# Designing a Minibinder Against Ribosomal Protein uL24

An arginine, with a long hydrocarbon stem and a positively charged tip, stood out in the site considered here, offering both a surface for packing and a partner for acidic side chains. It belonged to the target, large ribosomal subunit protein uL24 from Methylorubrum extorquens.

Target sequence: MAAKIKKGDTVVVLTGRDAGRSGEVIQVMPKEDKAFVRGVNLVKKHQRQTQNQEGGIISKEAAIQLSNIAVADANGKPTRVGFRILDDGRKVRFAKTTGDQIDG

Starting design, a helical minibinder of 77 residues: SEEARAMINMAIMVLEDVAEEVKDEEKREKIRKIVEELKRATPSDYERLAEELEELYKLLPMPDLKMVLYLLRSLAQ

The predicted pose of the binder on its target:
Amino acid sequence: MAAKIKKGDTVVVLTGRDAGRSGEVIQVMPKEDKAFVRGVNLVKKHQRQTQNQEGGIISKEAAIQLSNIAVADANGKPTRVGFRILDDGRKVRFAKTTGDQIDG
Amino acid sequence: SEEARAMINMAIMVLEDVAEEVKDEEKREKIRKIVEELKRATPSDYERLAEELEELYKLLPMPDLKMVLYLLRSLAQ
């Protein structure tokens, strides 16, 4: 669930307007079952002018349901995430599609 | 093609995992039926199978089914 998708992961959008788009996870909100993904689910927001910045309408990422994204494997395809315990006791994620380890 | 075969195999793998997680026997059987159809599917079947899975998703909104829908719709293009 939330442990399967972490900040910094590359994910593929599965449904909706952005289906097929990939992006890096900026932030995960596990209690809300949502995340922010760079370049995905962009909405227009009115930004008030600041001392060094002109105000106006900007695009900013809105939260997207975790169920609508999947971790991308090495080929850029969506994959399920499995867990494997290494010989030194560390628990790491791997892509079930390719068998490749996701965690370094 | 080799790419299409890989996508079908991934879809089957995910659905089999989902079937093991589902407790409702009627819904589990529907998943297994789709798996058997995928094993025998030709390109003309993928849109129909996606529609069947979409209907199942309404009853069983599991995230993994969205992944399979993505794969089937990609194959149907």
């Amino acid at each position: 669930m939330a442990a399967k998708i972490k900040k910094g992961d590359t994910v593929v959008v599965l449904t909706g307007r952005d289906a097929g788009r990939s992006g890096e996870v900026i932030q995960v909100m596990p209690k809300e079952d949502k995340a922010f993904v760079r370049g995905v689910n962009l909405v227009k927001k009115h930004q008030r002018q600041t001392q060094n910045q002109e105000g106006g309408i900007i695009s900013k990422e809105a939260a997207i349901q975790l169920s609508n994204i999947a971790v991308a494997d090495a080929n850029g395809k969506p994959t399920r995430v499995g867990f494997r315990i290494l010989d030194d006791g560390r628990k790491v994620r791997f892509a079930k599609t390719t068998g490749d380890q996701i965690d370094g | 093609s080799e790419e299409a075969r890989a996508m079908i195999n991934m879809a089957i793998m995910v659905l089999e995992d989902v079937a093991e997680e589902v407790k409702d026997e009627e819904k589990r059987e529907k998943i297994r039926k789709i798996v058997e159809e995928l094993k025998r599917a030709t390109p003309s079947d993928y849109e129909r199978l996606a529609e069947e899975l979409e209907e199942l998703y309404k009853l069983l909104p599991m995230p993994d089914l969205k992944m399979v829908l993505y794969l089937l719709r990609s194959l149907a293009q």

All structures and outcomes below were computed, and none was measured in an experiment.

The arginine was the target's Arg80. Binder helix 1 met it with Val14, Asp17 and Glu21, and helix 4 with Asp64 and Met67. Farther along helix 4, Tyr70 covered the target's Val12, Leu14, Gly20 and Pro78, while Lys66 hydrogen-bonded to the target's Ser67 and Asn68. Each trial mutated the incumbent, the best design up to that point, and was compared with it. Mutations always refer to the binder.

## Trial 1: D17N + K66R + L71A

D17N + K66R + L71A ranked worse than the starting design. The variant could not be placed reliably, so its contacts were unknown. Asn17 lacked the charge that had paired Asp17 with the target's Arg80, Arg66 enlarged a hydrogen-bond donor, and Ala71 shortened a leucine that had grazed the target's Pro78. Any of these could have contributed.

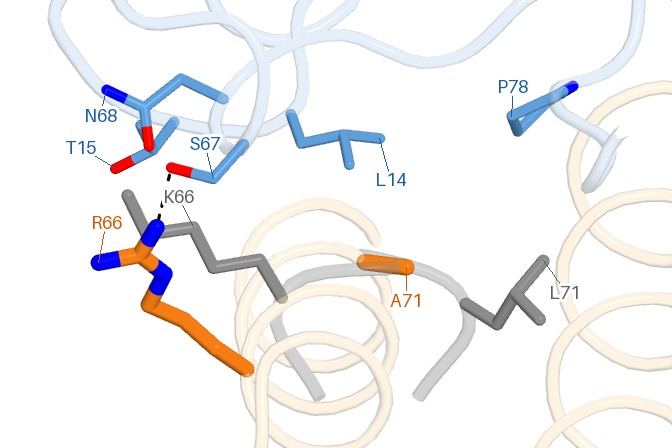
K66R and L71A near the target's Ser67, Asn68 and Pro78, with old side chains gray, new ones orange and target residues blue. Throughout, dashed lines are the polar contacts of just the one model drawn; a bond that most other predictions lack is treated as absent in the text.

## Trial 2: M10R + E21P + L71R

M10R + E21P + L71R came out behind in the prediction, without a dependable binding mode. Met10 had rested against the target's Thr97, and Glu21 had formed a salt bridge with Arg80. Proline removed that charge and tends to disrupt helices, while the added arginines may have been unwelcome near an already basic surface.

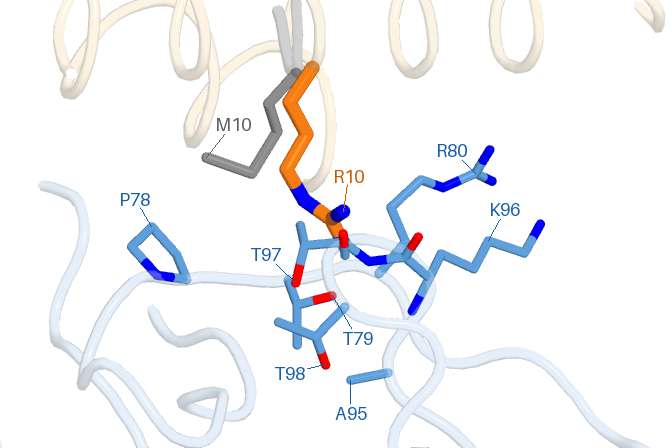
M10R, overlaid on the earlier design's pose, with the target's Arg80, Lys96 and Thr97.

## Trial 3: M13I + E26V + M67I

M13I + E26V + M67I was predicted to be beneficial and became the incumbent. Ile67 kept the methionine's contacts with the target's Pro78, Thr79 and Arg80 and added Leu14 and Ala70, suggesting that a branched hydrophobe suited this patch. Ile13 brushed the target's Lys96 and Thr97, and Val26 stayed clear of the interface. The binder's Met10, Asp17 and Val18 also gained contacts with Lys77, Lys96 and Arg80, respectively. No single mutation could be credited.

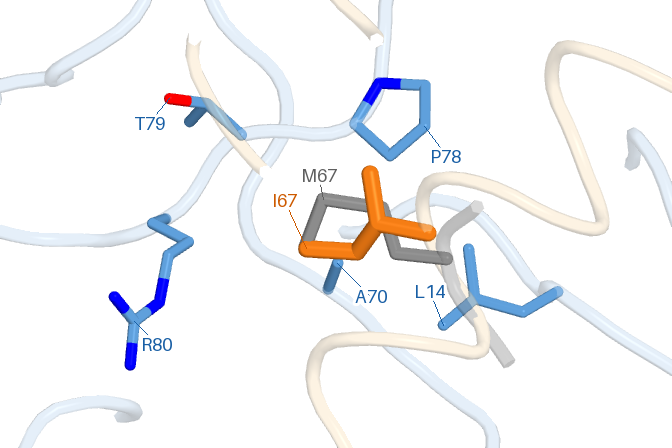
M67I among the target's Leu14, Ala70, Pro78, Thr79 and Arg80.

## Trial 4: V14I + I67Q

With V14I + I67Q, the design was expected to be a much weaker binder, and its position on the target was uncertain. Gln67 brought a polar amide to the largely nonpolar patch that isoleucine had covered, a plausible cost. Ile14 also added bulk where valine had touched the target's Arg80.

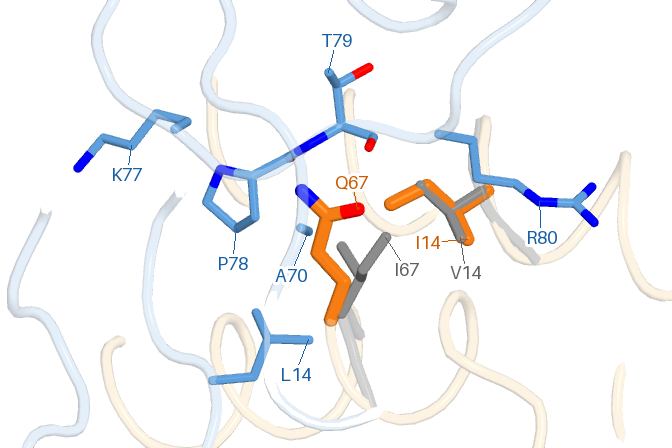
I67Q and V14I, overlaid on the earlier pose, near the target's Leu14, Pro78 and Arg80.

## Trial 5: A6S + V18I

A6S + V18I ranked far better and was carried forward. Residue 6, in helix 1, made no lasting contact as alanine or serine. Residue 18 lay against the target's Arg80 before and after. The larger isoleucine may have fitted the arginine more closely, but the contacts did not explain so large a gain.

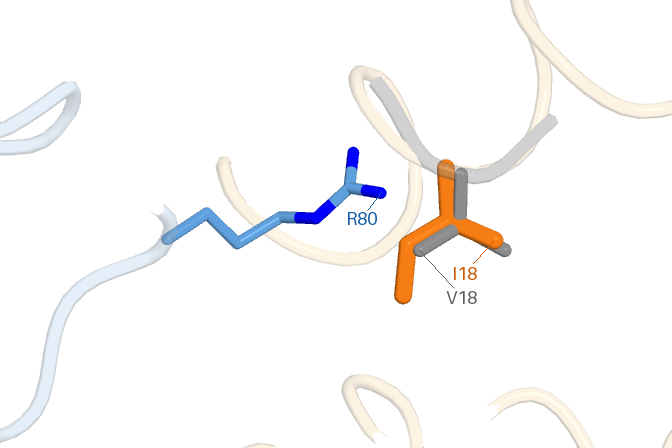
V18I beside the target's Arg80.

## Trial 6: E21K + Y70K

E21K + Y70K was predicted to be strongly deleterious, and no convincing complex emerged. In the incumbent, Glu21 formed salt bridges with the target's Arg80 and Lys96, so lysine presumably turned attraction into repulsion. Lys70 meanwhile replaced a broad aromatic ring with a charged chain over the target's hydrophobic Val12 and Leu14.

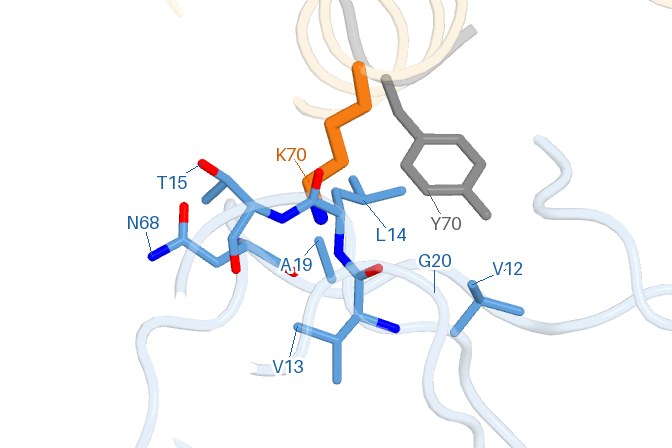
Y70K, overlaid on the earlier pose, near the target's Val12, Leu14 and Gly20.

## Trial 7: E21M + K66I

E21M + K66I came out far behind in the prediction, with no trustworthy placement. Both mutations exchanged charged residues for hydrophobic ones. Met21 could not form the glutamate's salt bridges, and the Ile66 side chain could not donate hydrogen bonds to the target's Ser67 and Asn68.

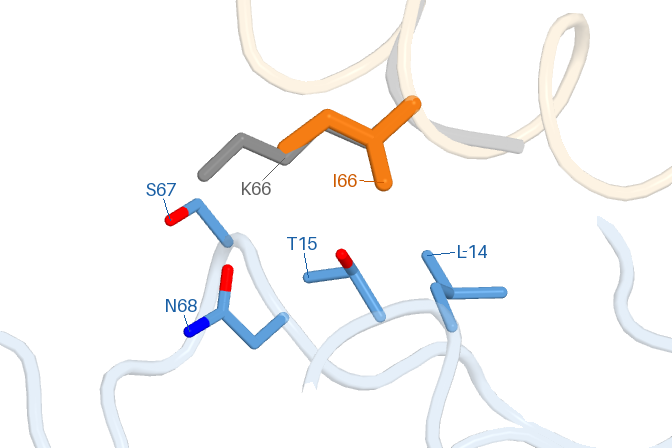
K66I with the target's Leu14, Thr15, Ser67 and Asn68.

## Trial 8: P63Y + K66Y

The P63Y + K66Y variant ranked far worse, and its binding mode remained unresolved. Pro63 and Lys66 of helix 4 had both touched the target's Ser67. Two aromatic rings may have crowded this polar edge, and a tyrosine hydroxyl was unlikely to reproduce the geometry of lysine's hydrogen bonds.

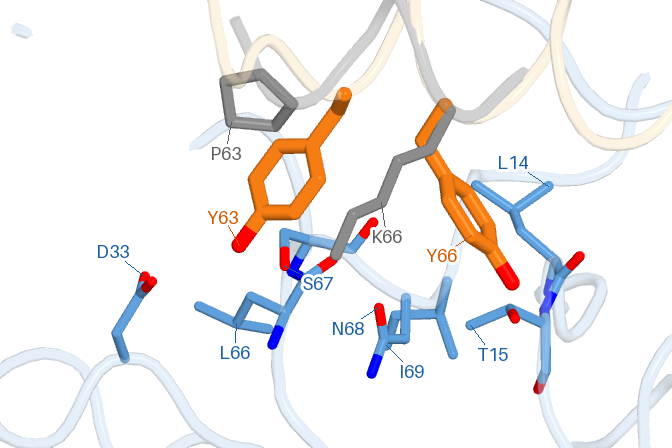
P63Y and K66Y, overlaid on the earlier pose, around the target's Ser67 and Asn68.

## Trial 9: I18Q + Y70W

I18Q + Y70W was expected to give a much weaker binder, and the variant could not be docked with confidence. Gln18 made a nonpolar neighbor of the target's Arg80 polar. Trp70 remained aromatic, but its larger ring system may have fitted poorly where tyrosine had lain across Val12, Leu14, Gly20 and Pro78.

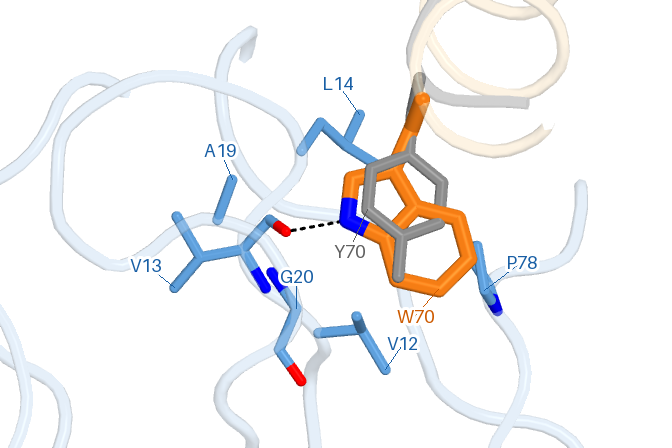
Y70W with the target's Val12, Leu14, Gly20 and Pro78.

## Trial 10: E21D + P63A

E21D + P63A was predicted to be neutral, so the incumbent stayed. The shorter Asp21 kept the salt bridge to the target's Arg80 but lost the one to Lys96. Ala63 touched Ser67 as proline had, and the binder's Asp17 gained a backbone hydrogen bond with Arg80. Charge at position 21 appeared to matter more than length.

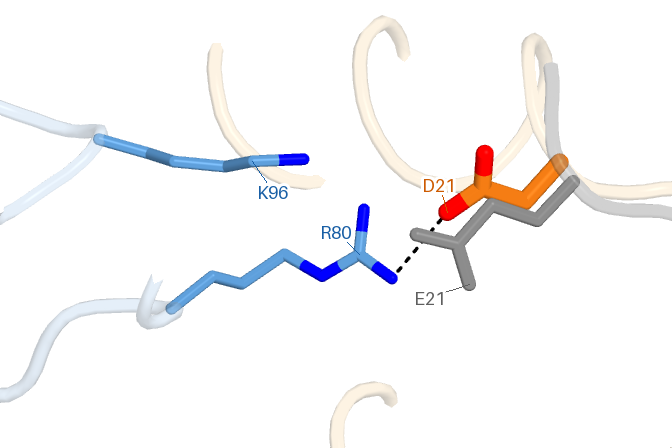
E21D facing the target's Arg80 and Lys96.

## Trial 11: M62A + K66R

M62A + K66R ranked far worse. Ala62, in the loop before helix 4, gave up methionine's light contact with the target's Arg80. Arg66, however, retained hydrogen bonds to Ser67 and Asn68 and additionally touched Leu14. These modest contact changes did not account for the size of the drop.

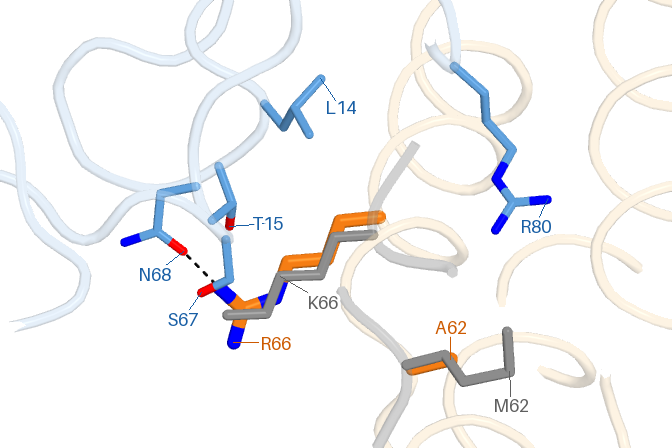
K66R and M62A with the target's Leu14, Ser67, Asn68 and Arg80.

## Trial 12: D17N + E21I

D17N + E21I came out far behind in the prediction and yielded no reliable arrangement. Asp17 and Glu21, one helical turn apart, had each formed salt bridges with the target's Arg80 and Lys96. Neutralizing both probably left that basic patch short of partners, even though asparagine nearly matches aspartate in shape.

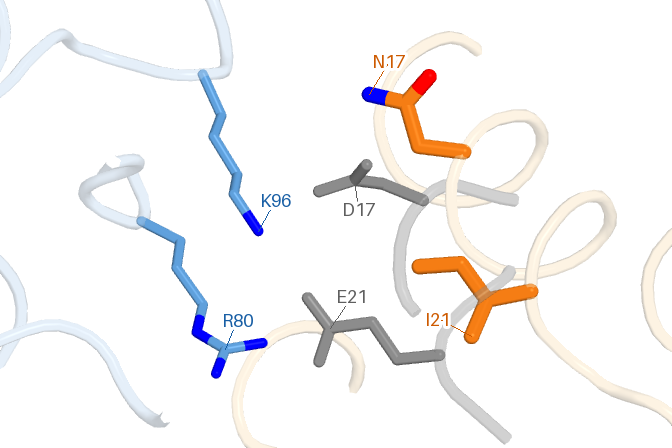
D17N and E21I opposite the target's Arg80 and Lys96.

## Trial 13: D17N + D64T + K66E

D17N + D64T + K66E was predicted to be strongly deleterious, with the complex again ill defined. Asn17 and Thr64 withdrew negative charge from the target's Arg80 on both helices. Glu66 replaced the donor to Ser67 and Asn68 with an acceptor, so both polar regions were altered at once.

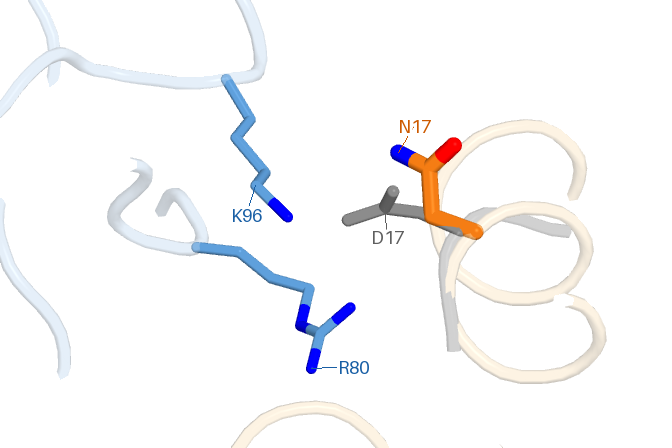
D17N, overlaid on the earlier pose, with the target's Arg80 and Lys96.

## Trial 14: M10S + V68A

M10S + V68A was expected to make a much stronger binder and became the incumbent. Met10 had leaned on the target's Lys77, whereas Ser10 only skimmed Asp73, Lys77 and Thr97. Residue 68 made no persistent target contact in either form. Elsewhere, the binder's Met7 reached Lys77, Ile13 settled against Thr97, and Asp17 gained a backbone hydrogen bond with Arg80, although Ile67 lost Thr79. Smaller side chains may have let helix 1 seat better, but the mutations were not tested separately.

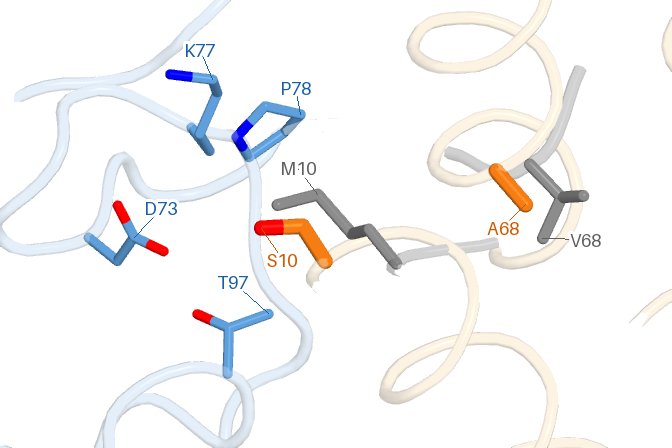
M10S and V68A with the target's Asp73, Lys77, Pro78 and Thr97.

## Trial 15: S6A + D64E

S6A + D64E ranked worse. Ala6 lost serine's faint contact with the target's Lys77. Glu64 still touched Arg80 but no longer formed a salt bridge, perhaps because the extra methylene displaced its carboxylate. The binder's Asp17 also lost its backbone hydrogen bond with Arg80, while Ile67 regained Thr79.

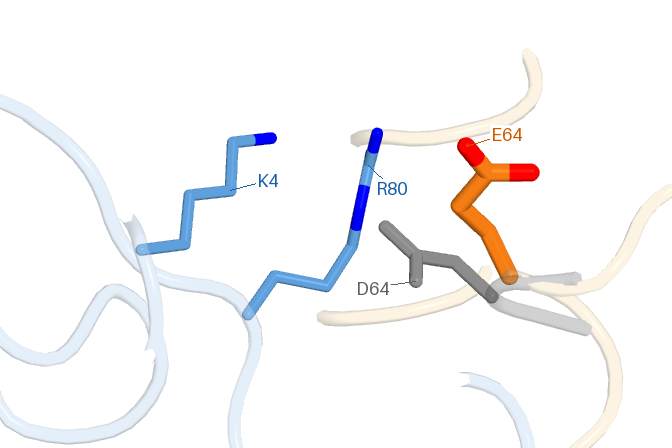
D64E with the target's Lys4 and Arg80.

## Trial 16: K66L + I67L

K66L + I67L came out far behind in the prediction. Leu66 traded hydrogen bonds with the target's Ser67 and Asn68 for packing against Leu14 and Thr15. Leu67 kept all of isoleucine's partners and added Thr79. The lost hydrogen bonds were the more visible cost, though leucine's different branching at position 67 could also have mattered.

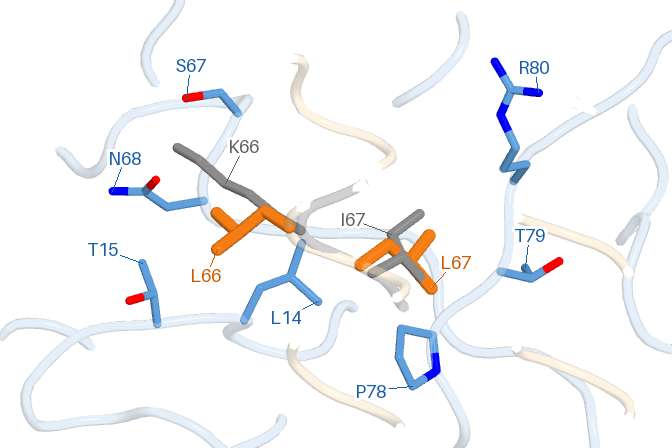
I67L and K66L with the target's Leu14, Thr15, Ser67, Asn68 and Arg80.

## Trial 17: D64E + R73K

D64E + R73K was predicted to be deleterious. Lys73, in helix 4, lost arginine's marginal contact with the target's Thr15. As in trial 15, Glu64 failed to form the salt bridge with Arg80, and Asp17 lost its backbone hydrogen bond. The same pattern alongside a different companion mutation pointed toward D64E as the cause.

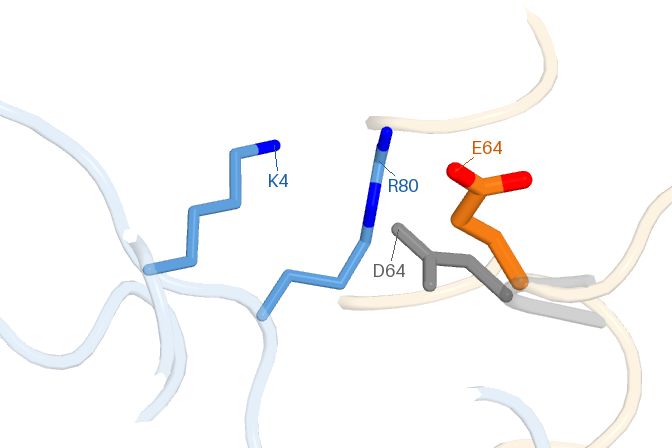
D64E near the target's Arg80 and Lys4.

## Trial 18: I18F + I67E

The I18F + I67E variant was expected to be a much weaker binder, and no credible placement was found. Phe18 put a bulky ring where isoleucine had met the target's Arg80. Glu67 introduced charge beside Leu14, Ala70 and Pro78, where the cost of shedding water may have outweighed any attraction to the arginine.

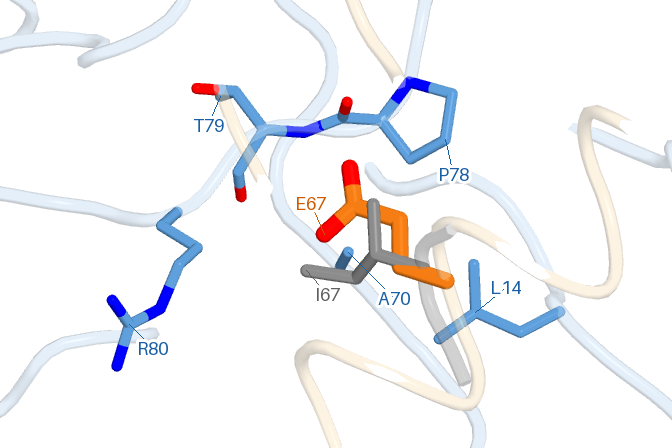
I67E, overlaid on the earlier pose, among the target's Leu14, Ala70, Pro78 and Arg80.

## Trial 19: V14P + K66R

V14P + K66R ranked far worse. Arg66 kept the hydrogen bonds to the target's Ser67 and Asn68 and added contacts with Leu14 and the Ser67 backbone. Pro14 still touched Arg80, but the binder's Met7 lost Lys77, Ile18 lost Arg80, and Asp17 lost its backbone hydrogen bond. Proline may have distorted helix 1, although K66R had accompanied a decline every time it appeared.

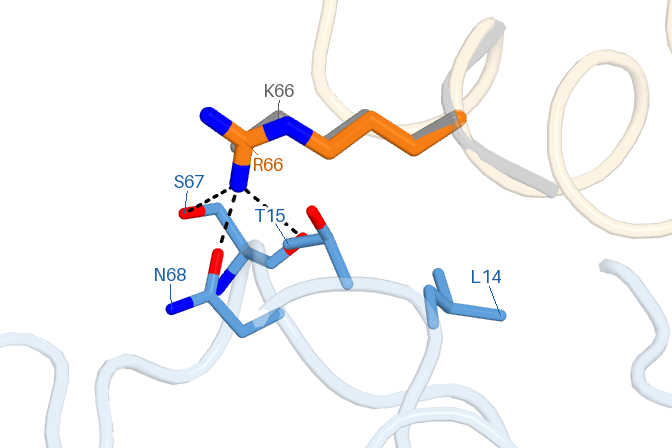
K66R with the target's Leu14, Thr15, Ser67 and Asn68.

## The resulting design

The best design came from trial 14 and carried A6S + M10S + M13I + V18I + E26V + M67I + V68A. It ranked far better than the start, and its interface was predicted with confidence.

Final sequence: SEEARSMINSAIIVLEDIAEEVKDEVKREKIRKIVEELKRATPSDYERLAEELEELYKLLPMPDLKIALYLLRSLAQ

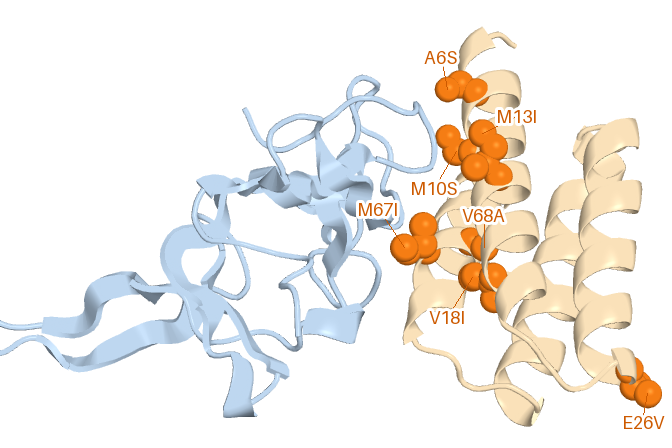
The whole final complex, with the target pale blue, the binder pale orange and side chains that differ from the start as orange spheres.

## What this target wants from a binder

The predictions favored surrounding the target's Arg80 with both acids and aliphatic side chains. Binder Asp17, Glu21 and Asp64 supplied the salt bridges, with Asp17 also engaging Lys96. Position 21 appeared to accept either acid, whereas position 64 favored aspartate. Val14 and Ile18 provided the nonpolar contact.

On helix 4, the favored residues were Ile67 and Tyr70 over the target's hydrophobic patch around Leu14 and Pro78, and Lys66 at the polar edge formed by Ser67 and Asn68. Arginine preserved those hydrogen bonds yet never appeared in an improved design. Toward the start of helix 1, the best design had a small Ser10, with Glu3 and Met7 meeting the target's Lys77 and Ile13 meeting Thr97.

The predictions disfavored removing the acids around Arg80, replacing Lys66 or Tyr70, making positions 18 or 67 polar, adding aromatic bulk at 18, and placing proline in helix 1. Because mutations always came in groups, these preferences remained inferences from computed complexes.